# Antibody recognition of a Serratia acyl carrier protein

Target, acyl carrier protein from Serratia: METIGQRVLGTLAKLQGINKSNMSIDADFFFDLEMDSLDRVEALTLLEQEFGMTIPLADAAKFSRVRDVVDYLTPHLSGV

Starting antibody Fv: VH: DVQLQESGPGLVKPSQSLSLTCTVTGYSITGVNALNWIRQFPGNKLEWMGYIRRDGRTYYNPSLKSRISITRDTSKNQFFLQLNSVTTEDTATYYCAILVNGSEYWGQGTLVTVSA VL: DIVLTQSPTIMSVSPGEKVTLTCSASSSAVLPIMYWYQQKPGSSPKVWIYSASNLASGVPARFSGSGSGTSYSLTISSMEAEDAASYFCLQDYLADFTFGGGTKLELK

Co-folded model of the target and the binder:
């Protein structure tokens, strides 16, 4: 089974049209991934679909790098 | 070295179209996510006019949406601005800009004066 | 339509003084990306701060940015002569880019 980090990287790499092995978990959304705000909304929608959950926009607004997404999702998904 | 150069006529008459070219050297525009046009009015106020993404989609400032067109020619490594139905209020310095490998590159700017 | 208001329009400060420039949005956008640009006379604008608080490459550590929602600021802990420039905030909201009107920072 893929880790939460591998699933996040896979989702974002698919949006960017690159292989997930070429994306760092520490990638900055603006400078490293060159994502504008429209790309970030699209990414949020895909992450919600991948993980079957809603991410409040106020929380998503605090993400600046890929790791922030992983750190956010981990406690929300560990309650199984 | 990545460099951008704006070119085009410096004087345009009211009701005509303003057309500018951005020539990019040192990097292929096929590898750039967004190719931008920005203008700066007398009095230094800035306006982001729009951009064309790598996939060809365009996004325009709503205030210009009916008059603006941004296109590109990847074979010439150039992208273009067209602004229709200009007035004296379109007098500004026009810049092109891109983000490459974590650095933002702007042209030096070109002044376009709209005058009868 | 979001309006970014920067006050004051002109600020004169002495060397070594703390400087705070403000940028206020007329309403809070969903997932905005906020930037600050520095521009000196005769030059194009340069991105200075991105995502509200991150310094662009080469920006001196005396600069900082903060804010969220509708209120953002750029701070210089100790004014230097080279910091005299115009500063513009920029919001990216769903590819709708809005500049503030700018603050001209002058050395007294």

The site combines target helices (S37 to V41, L57 to A61) with loops bearing aromatic F30 and F31 and acidic D28, E34 and D36. At the start, the heavy chain hydrogen-bonds to E34 and D36, while the light chain covers the aromatic pair and much of the helical surface. Residues are numbered sequentially along each chain, not by an antibody convention.

All complexes described here are computer models, and every binding outcome is a prediction drawn from them. Each trial modifies the parent, the best design up to that point.

## The helical face

Trial 1 combines heavy-chain L99I with light-chain I33L and L94Y, and is predicted to be neutral. Heavy-chain I99 adds target F31 to its neighbors. Light-chain L33 keeps target R40 but leaves D36 and S37, while Y94 keeps its backbone hydrogen bond to target S37 but leaves V41. Gains and losses may cancel, and the parent stands.

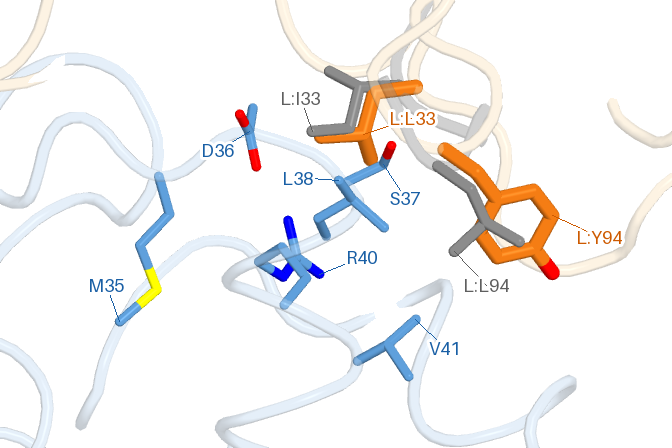
Light-chain I33L and L94Y near target S37, L38, R40 and V41, with old side chains gray, new ones orange and target residues blue. Dashes in these pictures mark polar contacts in a single prediction; the text counts only contacts that most of the models share.

Trial 2 pairs heavy-chain R53K with light-chain L31F, and predicted binding is stronger. The phenylalanine, in CDR-L1, retains target V41, A60 and A61 and also reaches R40. A broad ring plausibly covers this largely nonpolar patch better than leucine does. The lysine keeps a salt bridge to target D39 but not D36, and heavy-chain N33 gains a hydrogen bond to D39. Neither swap can be credited alone, and both enter the parent.

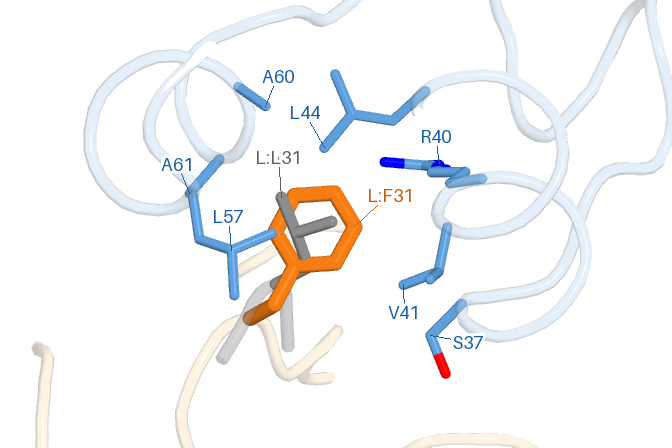
Light-chain L31F beside target R40, V41, A60 and A61.

## The aromatic loop and nearby acids

Trial 3, with heavy-chain N33G and S103P and light-chain Y50F, is predicted to impair binding. Glycine keeps the backbone hydrogen bond to target E34 but cannot replace the asparagine's side-chain bonds to E34 and D39. Proline gives up only a marginal contact with target F31. At light-chain framework position 50, removing the hydroxyl eliminates a hydrogen bond to target D28, and packing against F30 and F31 disappears too. Either set of lost polar contacts could explain the rejection.

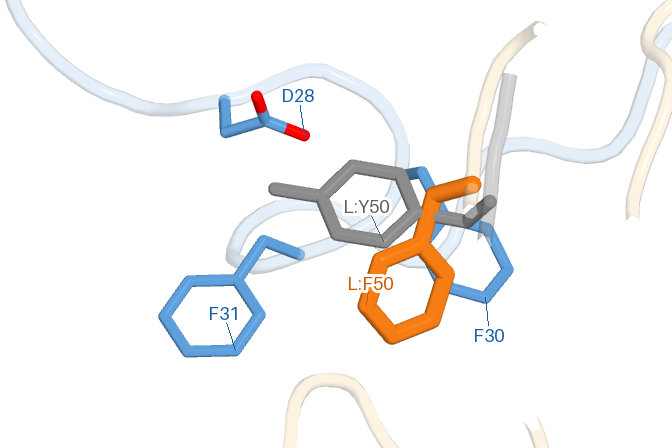
Light-chain Y50F with target D28, F30 and F31.

Trial 4 introduces heavy-chain K53Y, R57Y and G102L. Predicted affinity is far lower, and the variant cannot be placed reliably on the target. In the parent, heavy-chain K53 and R57 form salt bridges to target D39 and E42, which neutral tyrosines cannot supply. Heavy-chain G102 hydrogen-bonds to target F31 backbone to backbone, a close approach that leucine might obstruct. These explanations are tentative, and none of the swaps is kept.

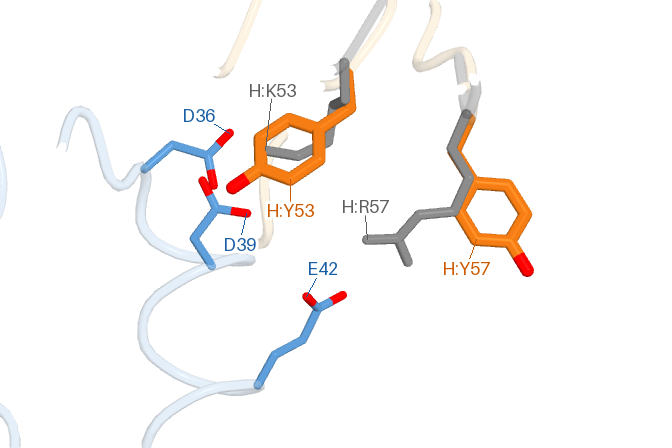
Heavy-chain K53Y and R57Y, overlaid on the parent's pose, near target D36, D39 and E42.

In trial 5, heavy-chain Y59P and S103N leave predicted binding about the same. Proline loses the tyrosine's packing against target L38, and asparagine, like serine, only grazes target F31. The L38 contact from this CDR-H2 position seems dispensable, but the parent is retained.

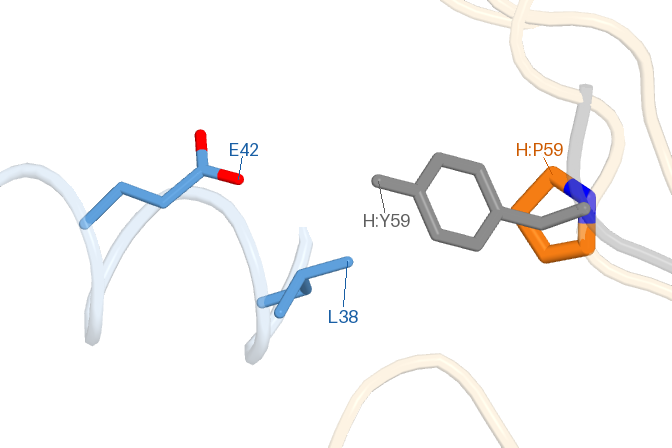
Heavy-chain Y59P near target L38 and E42.

Trial 6 brings together heavy-chain V32Y and light-chain Y50H and F97I, and is predicted to be deleterious. Histidine still lies against target F30 and F31 but lacks the hydrogen bond to D28. The other swaps remove faint contacts with target E34 and D36, and light-chain D92 loses a hydrogen bond to target S37. The variant is dropped. Together with trial 3, it suggests that light-chain position 50 needs tyrosine's hydroxyl as well as a ring, though neither trial isolates that position.

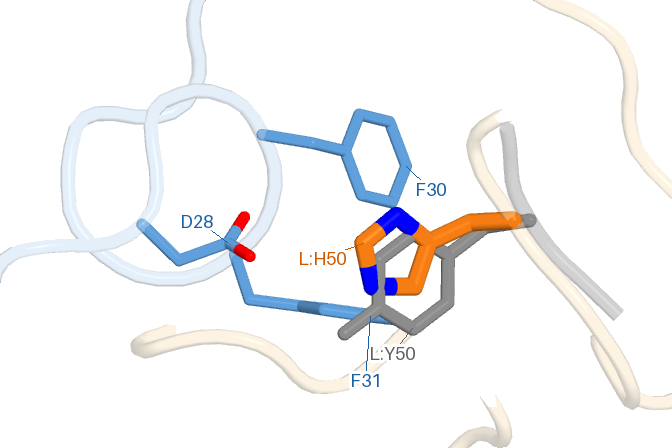
Light-chain Y50H with target D28, F30 and F31.

For trial 7, heavy-chain Y59S and L99I, predicted affinity is essentially unchanged. Serine gives up target L38, as proline did, and heavy-chain N33 loses its bond to target D39. Isoleucine at the base of CDR-H3 meets the same target residues as leucine (F30, F31 and E34), so either branched shape appears to fit. The parent stays.

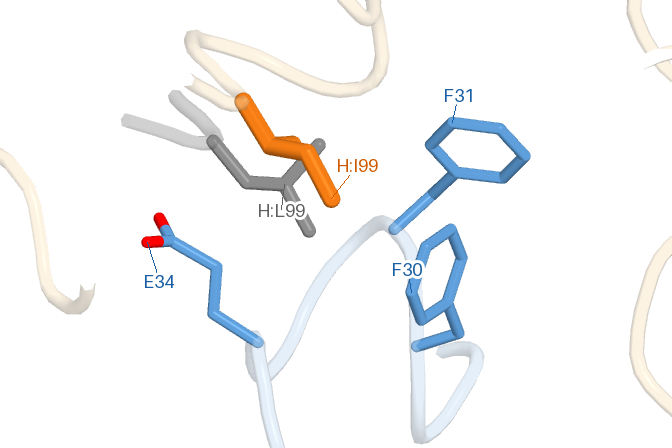
Heavy-chain L99I against target F30, F31 and E34.

## Around target D36 and S37

Trial 8 makes heavy-chain A34I with light-chain V30D and L94Y, and is predicted to improve binding. Isoleucine reaches target D36, where the small alanine had no lasting contact. Light-chain D30 still touches target L57, and Y94 preserves the leucine's contacts with target S37, L38 and V41. Light-chain N54 also gains a hydrogen bond to target S64. Since L94Y was part of a neutral combination earlier, filling the space beside D36 is a plausible but unproven source of the gain. All three swaps are carried forward.

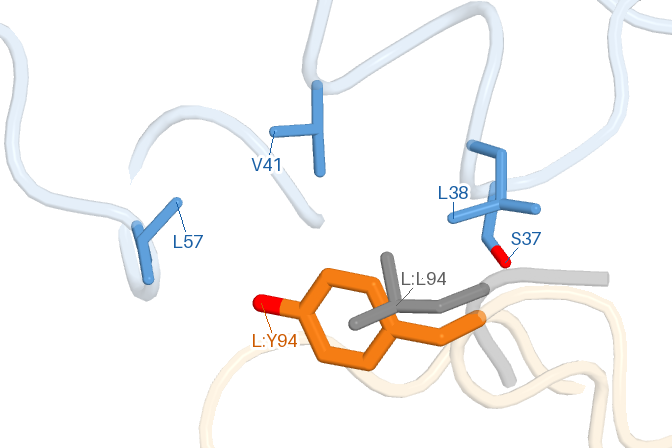
Light-chain L94Y beside target S37, L38 and V41.

With heavy-chain G31R and light-chain D92N and Y93W, trial 9 gives much weaker predicted binding. In the parent, light-chain D92 hydrogen-bonds to both the backbone and side chain of target S37, a natural role for a carboxylate at the start of a helix. Asparagine bonds to target R40 instead. Tryptophan reaches target L57 and A61, but light-chain D30 loses L57 and light-chain F31 loses R40 and A60, suggesting that the large ring displaces CDR-L1. Heavy-chain position 31 remains peripheral. The swaps are discarded.

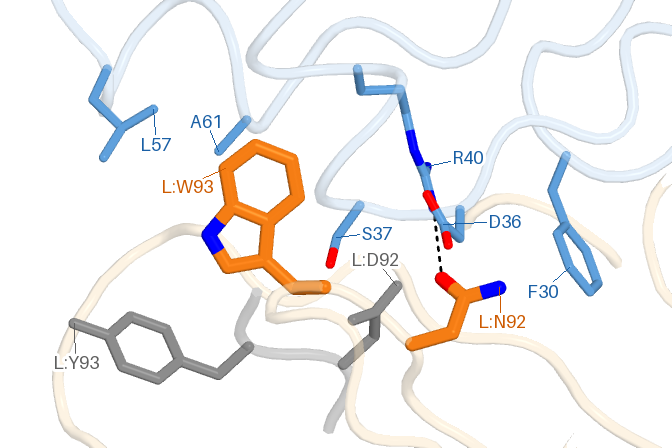
Light-chain D92N and Y93W with target S37, R40, L57 and A61.

Trial 10 revisits heavy-chain L99I and light-chain I33L, a pair predicted to be neutral. Heavy-chain position 99 keeps its partners, light-chain L33 adds target S37 to R40, and light-chain A56 meets target F31. These extra contacts apparently count for little, and the parent is unchanged.

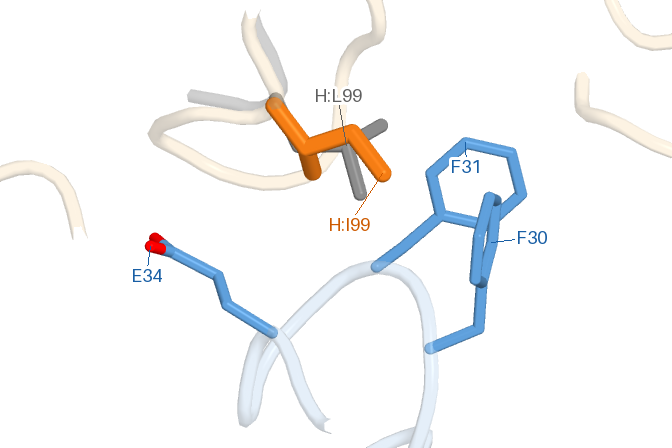
Heavy-chain L99I beside target F30, F31 and E34.

Trial 11 joins heavy-chain T30S and E104Q to light-chain I33L, with no appreciable change in predicted binding. Heavy-chain position 30 has no stable contact in either form, and position 104 only skims the target's aromatic loop. Light-chain L33 again reaches target S37, while heavy-chain K53 loses a salt bridge that it makes to target D36 in this parent. The swaps are not adopted.

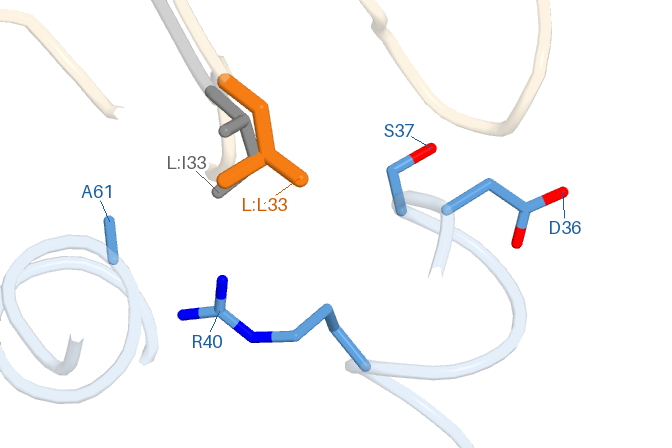
Light-chain I33L near target D36, S37 and R40.

## The heavy-chain loops near target E34

Trial 12, heavy-chain G31Y and R57Y, is predicted to have little effect. Tyrosine at position 31 only brushes target E34, as glycine did. Heavy-chain R57 has no persistent contact in this parent, so its replacement breaks no salt bridge. This makes K53Y or G102L the likelier cause of the decline in trial 4, although the parents differ. The current parent remains.

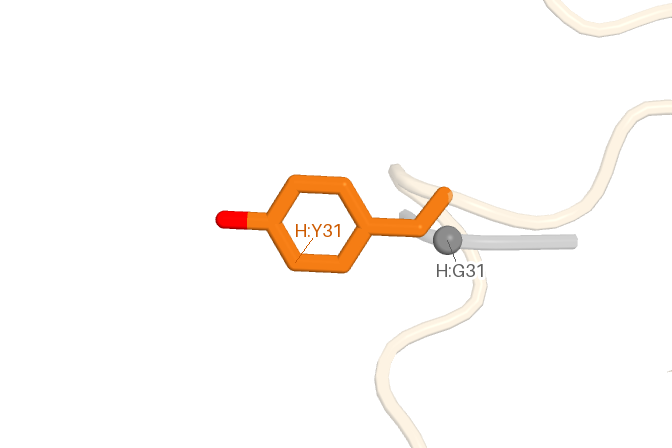
Heavy-chain G31Y, with no target residue close enough to be drawn.

Trial 13 combines heavy-chain N33Y with light-chain D92N and Y94T. Predicted binding is far weaker, and no dependable bound arrangement emerges. In the parent, heavy-chain N33 hydrogen-bonds to target E34, light-chain D92 holds target S37, and light-chain Y94 covers target L38 and V41. Disturbing these together may leave too little to orient the antibody. D92N has now appeared in two steep declines, though never alone. The variant is set aside.

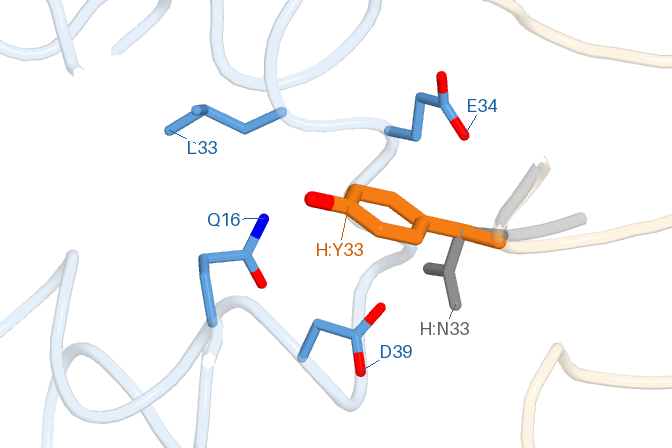
Heavy-chain N33Y, overlaid on the parent's pose, near target Q16, L33, E34 and D39.

In trial 14, heavy-chain R54G and E104Q with light-chain I33L are predicted to be beneficial. The arginine had only grazed target E34, and glycine makes no lasting contact. Nearby, however, heavy-chain N33 now packs against target G17 and I18, and heavy-chain K53 hydrogen-bonds to the G17 backbone. Heavy-chain Q104 and light-chain L33 behave as in neutral trial 11. This points to R54G, which may let the heavy-chain loops settle closer, although it is not tested alone. All three swaps join the parent.

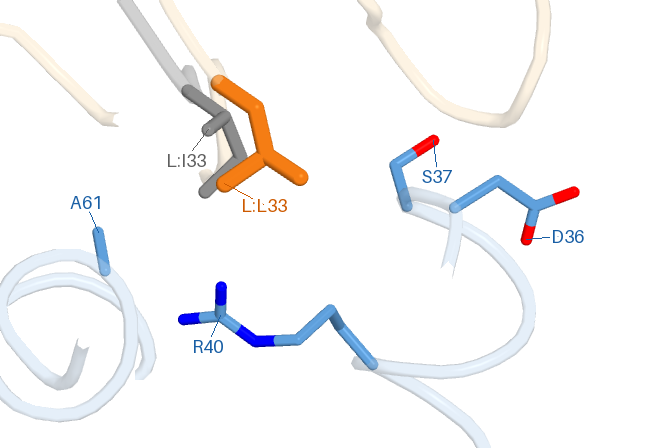
Light-chain I33L alongside target D36, S37 and R40.

## The light chain at target F30 and F31

Trial 15 makes light-chain Y35N and A56Y, and predicted affinity is lower. The small, polar asparagine scarcely reaches target F30, against which the tyrosine ring had packed. Light-chain Y56 contacts target F31, as alanine already did. Lost aromatic packing is the simplest explanation, and the parent is kept.

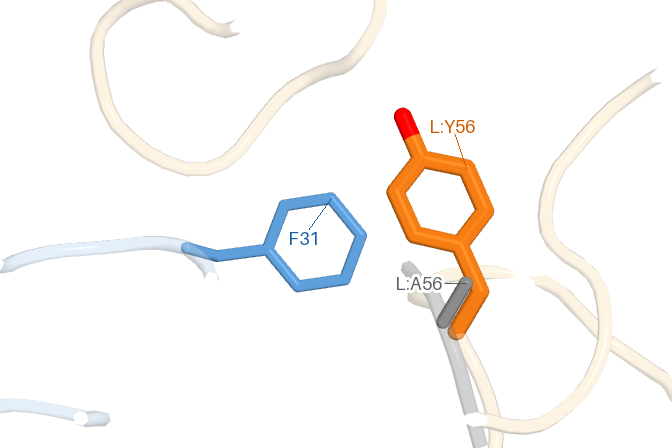
Light-chain A56Y beside target F31.

## The complete interface

The best design comes from trial 14. It carries heavy-chain A34I, R53K, R54G and E104Q, and light-chain V30D, L31F, I33L and L94Y. Its modeled pose is confident, and its predicted binding is far stronger than that of the starting antibody.

Final design: VH: DVQLQESGPGLVKPSQSLSLTCTVTGYSITGVNILNWIRQFPGNKLEWMGYIKGDGRTYYNPSLKSRISITRDTSKNQFFLQLNSVTTEDTATYYCAILVNGSQYWGQGTLVTVSA VL: DIVLTQSPTIMSVSPGEKVTLTCSASSSADFPLMYWYQQKPGSSPKVWIYSASNLASGVPARFSGSGSGTSYSLTISSMEAEDAASYFCLQDYYADFTFGGGTKLELK

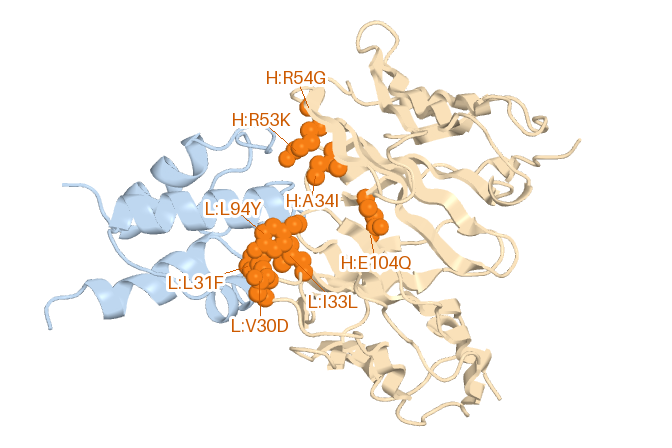
The final complex, with the target pale blue, the binder pale orange and side chains that differ from the start shown as orange spheres.

Because swaps come in groups, preferences at single positions remain inferences. The predictions favor well-placed polar groups: light-chain D92 at target S37, heavy-chain N33 at target E34, a positive charge at heavy-chain 53 facing target D39, and the light-chain Y50 hydroxyl at target D28.

They also favor rings on the nonpolar surfaces, with light-chain F31 over target V41, A60 and A61, and light-chain Y35 and Y50 at the target's aromatic loop. Leucine or isoleucine serves at heavy-chain 99, and leucine or tyrosine at light-chain 94. Isoleucine at heavy-chain 34 and glycine at 54 accompany predicted gains, while heavy-chain 57 and 59 appear tolerant.

The changes to avoid are those that remove the polar anchors, shrink light-chain Y35, or add bulk at heavy-chain 102 or light-chain 93, where it may disturb existing contacts.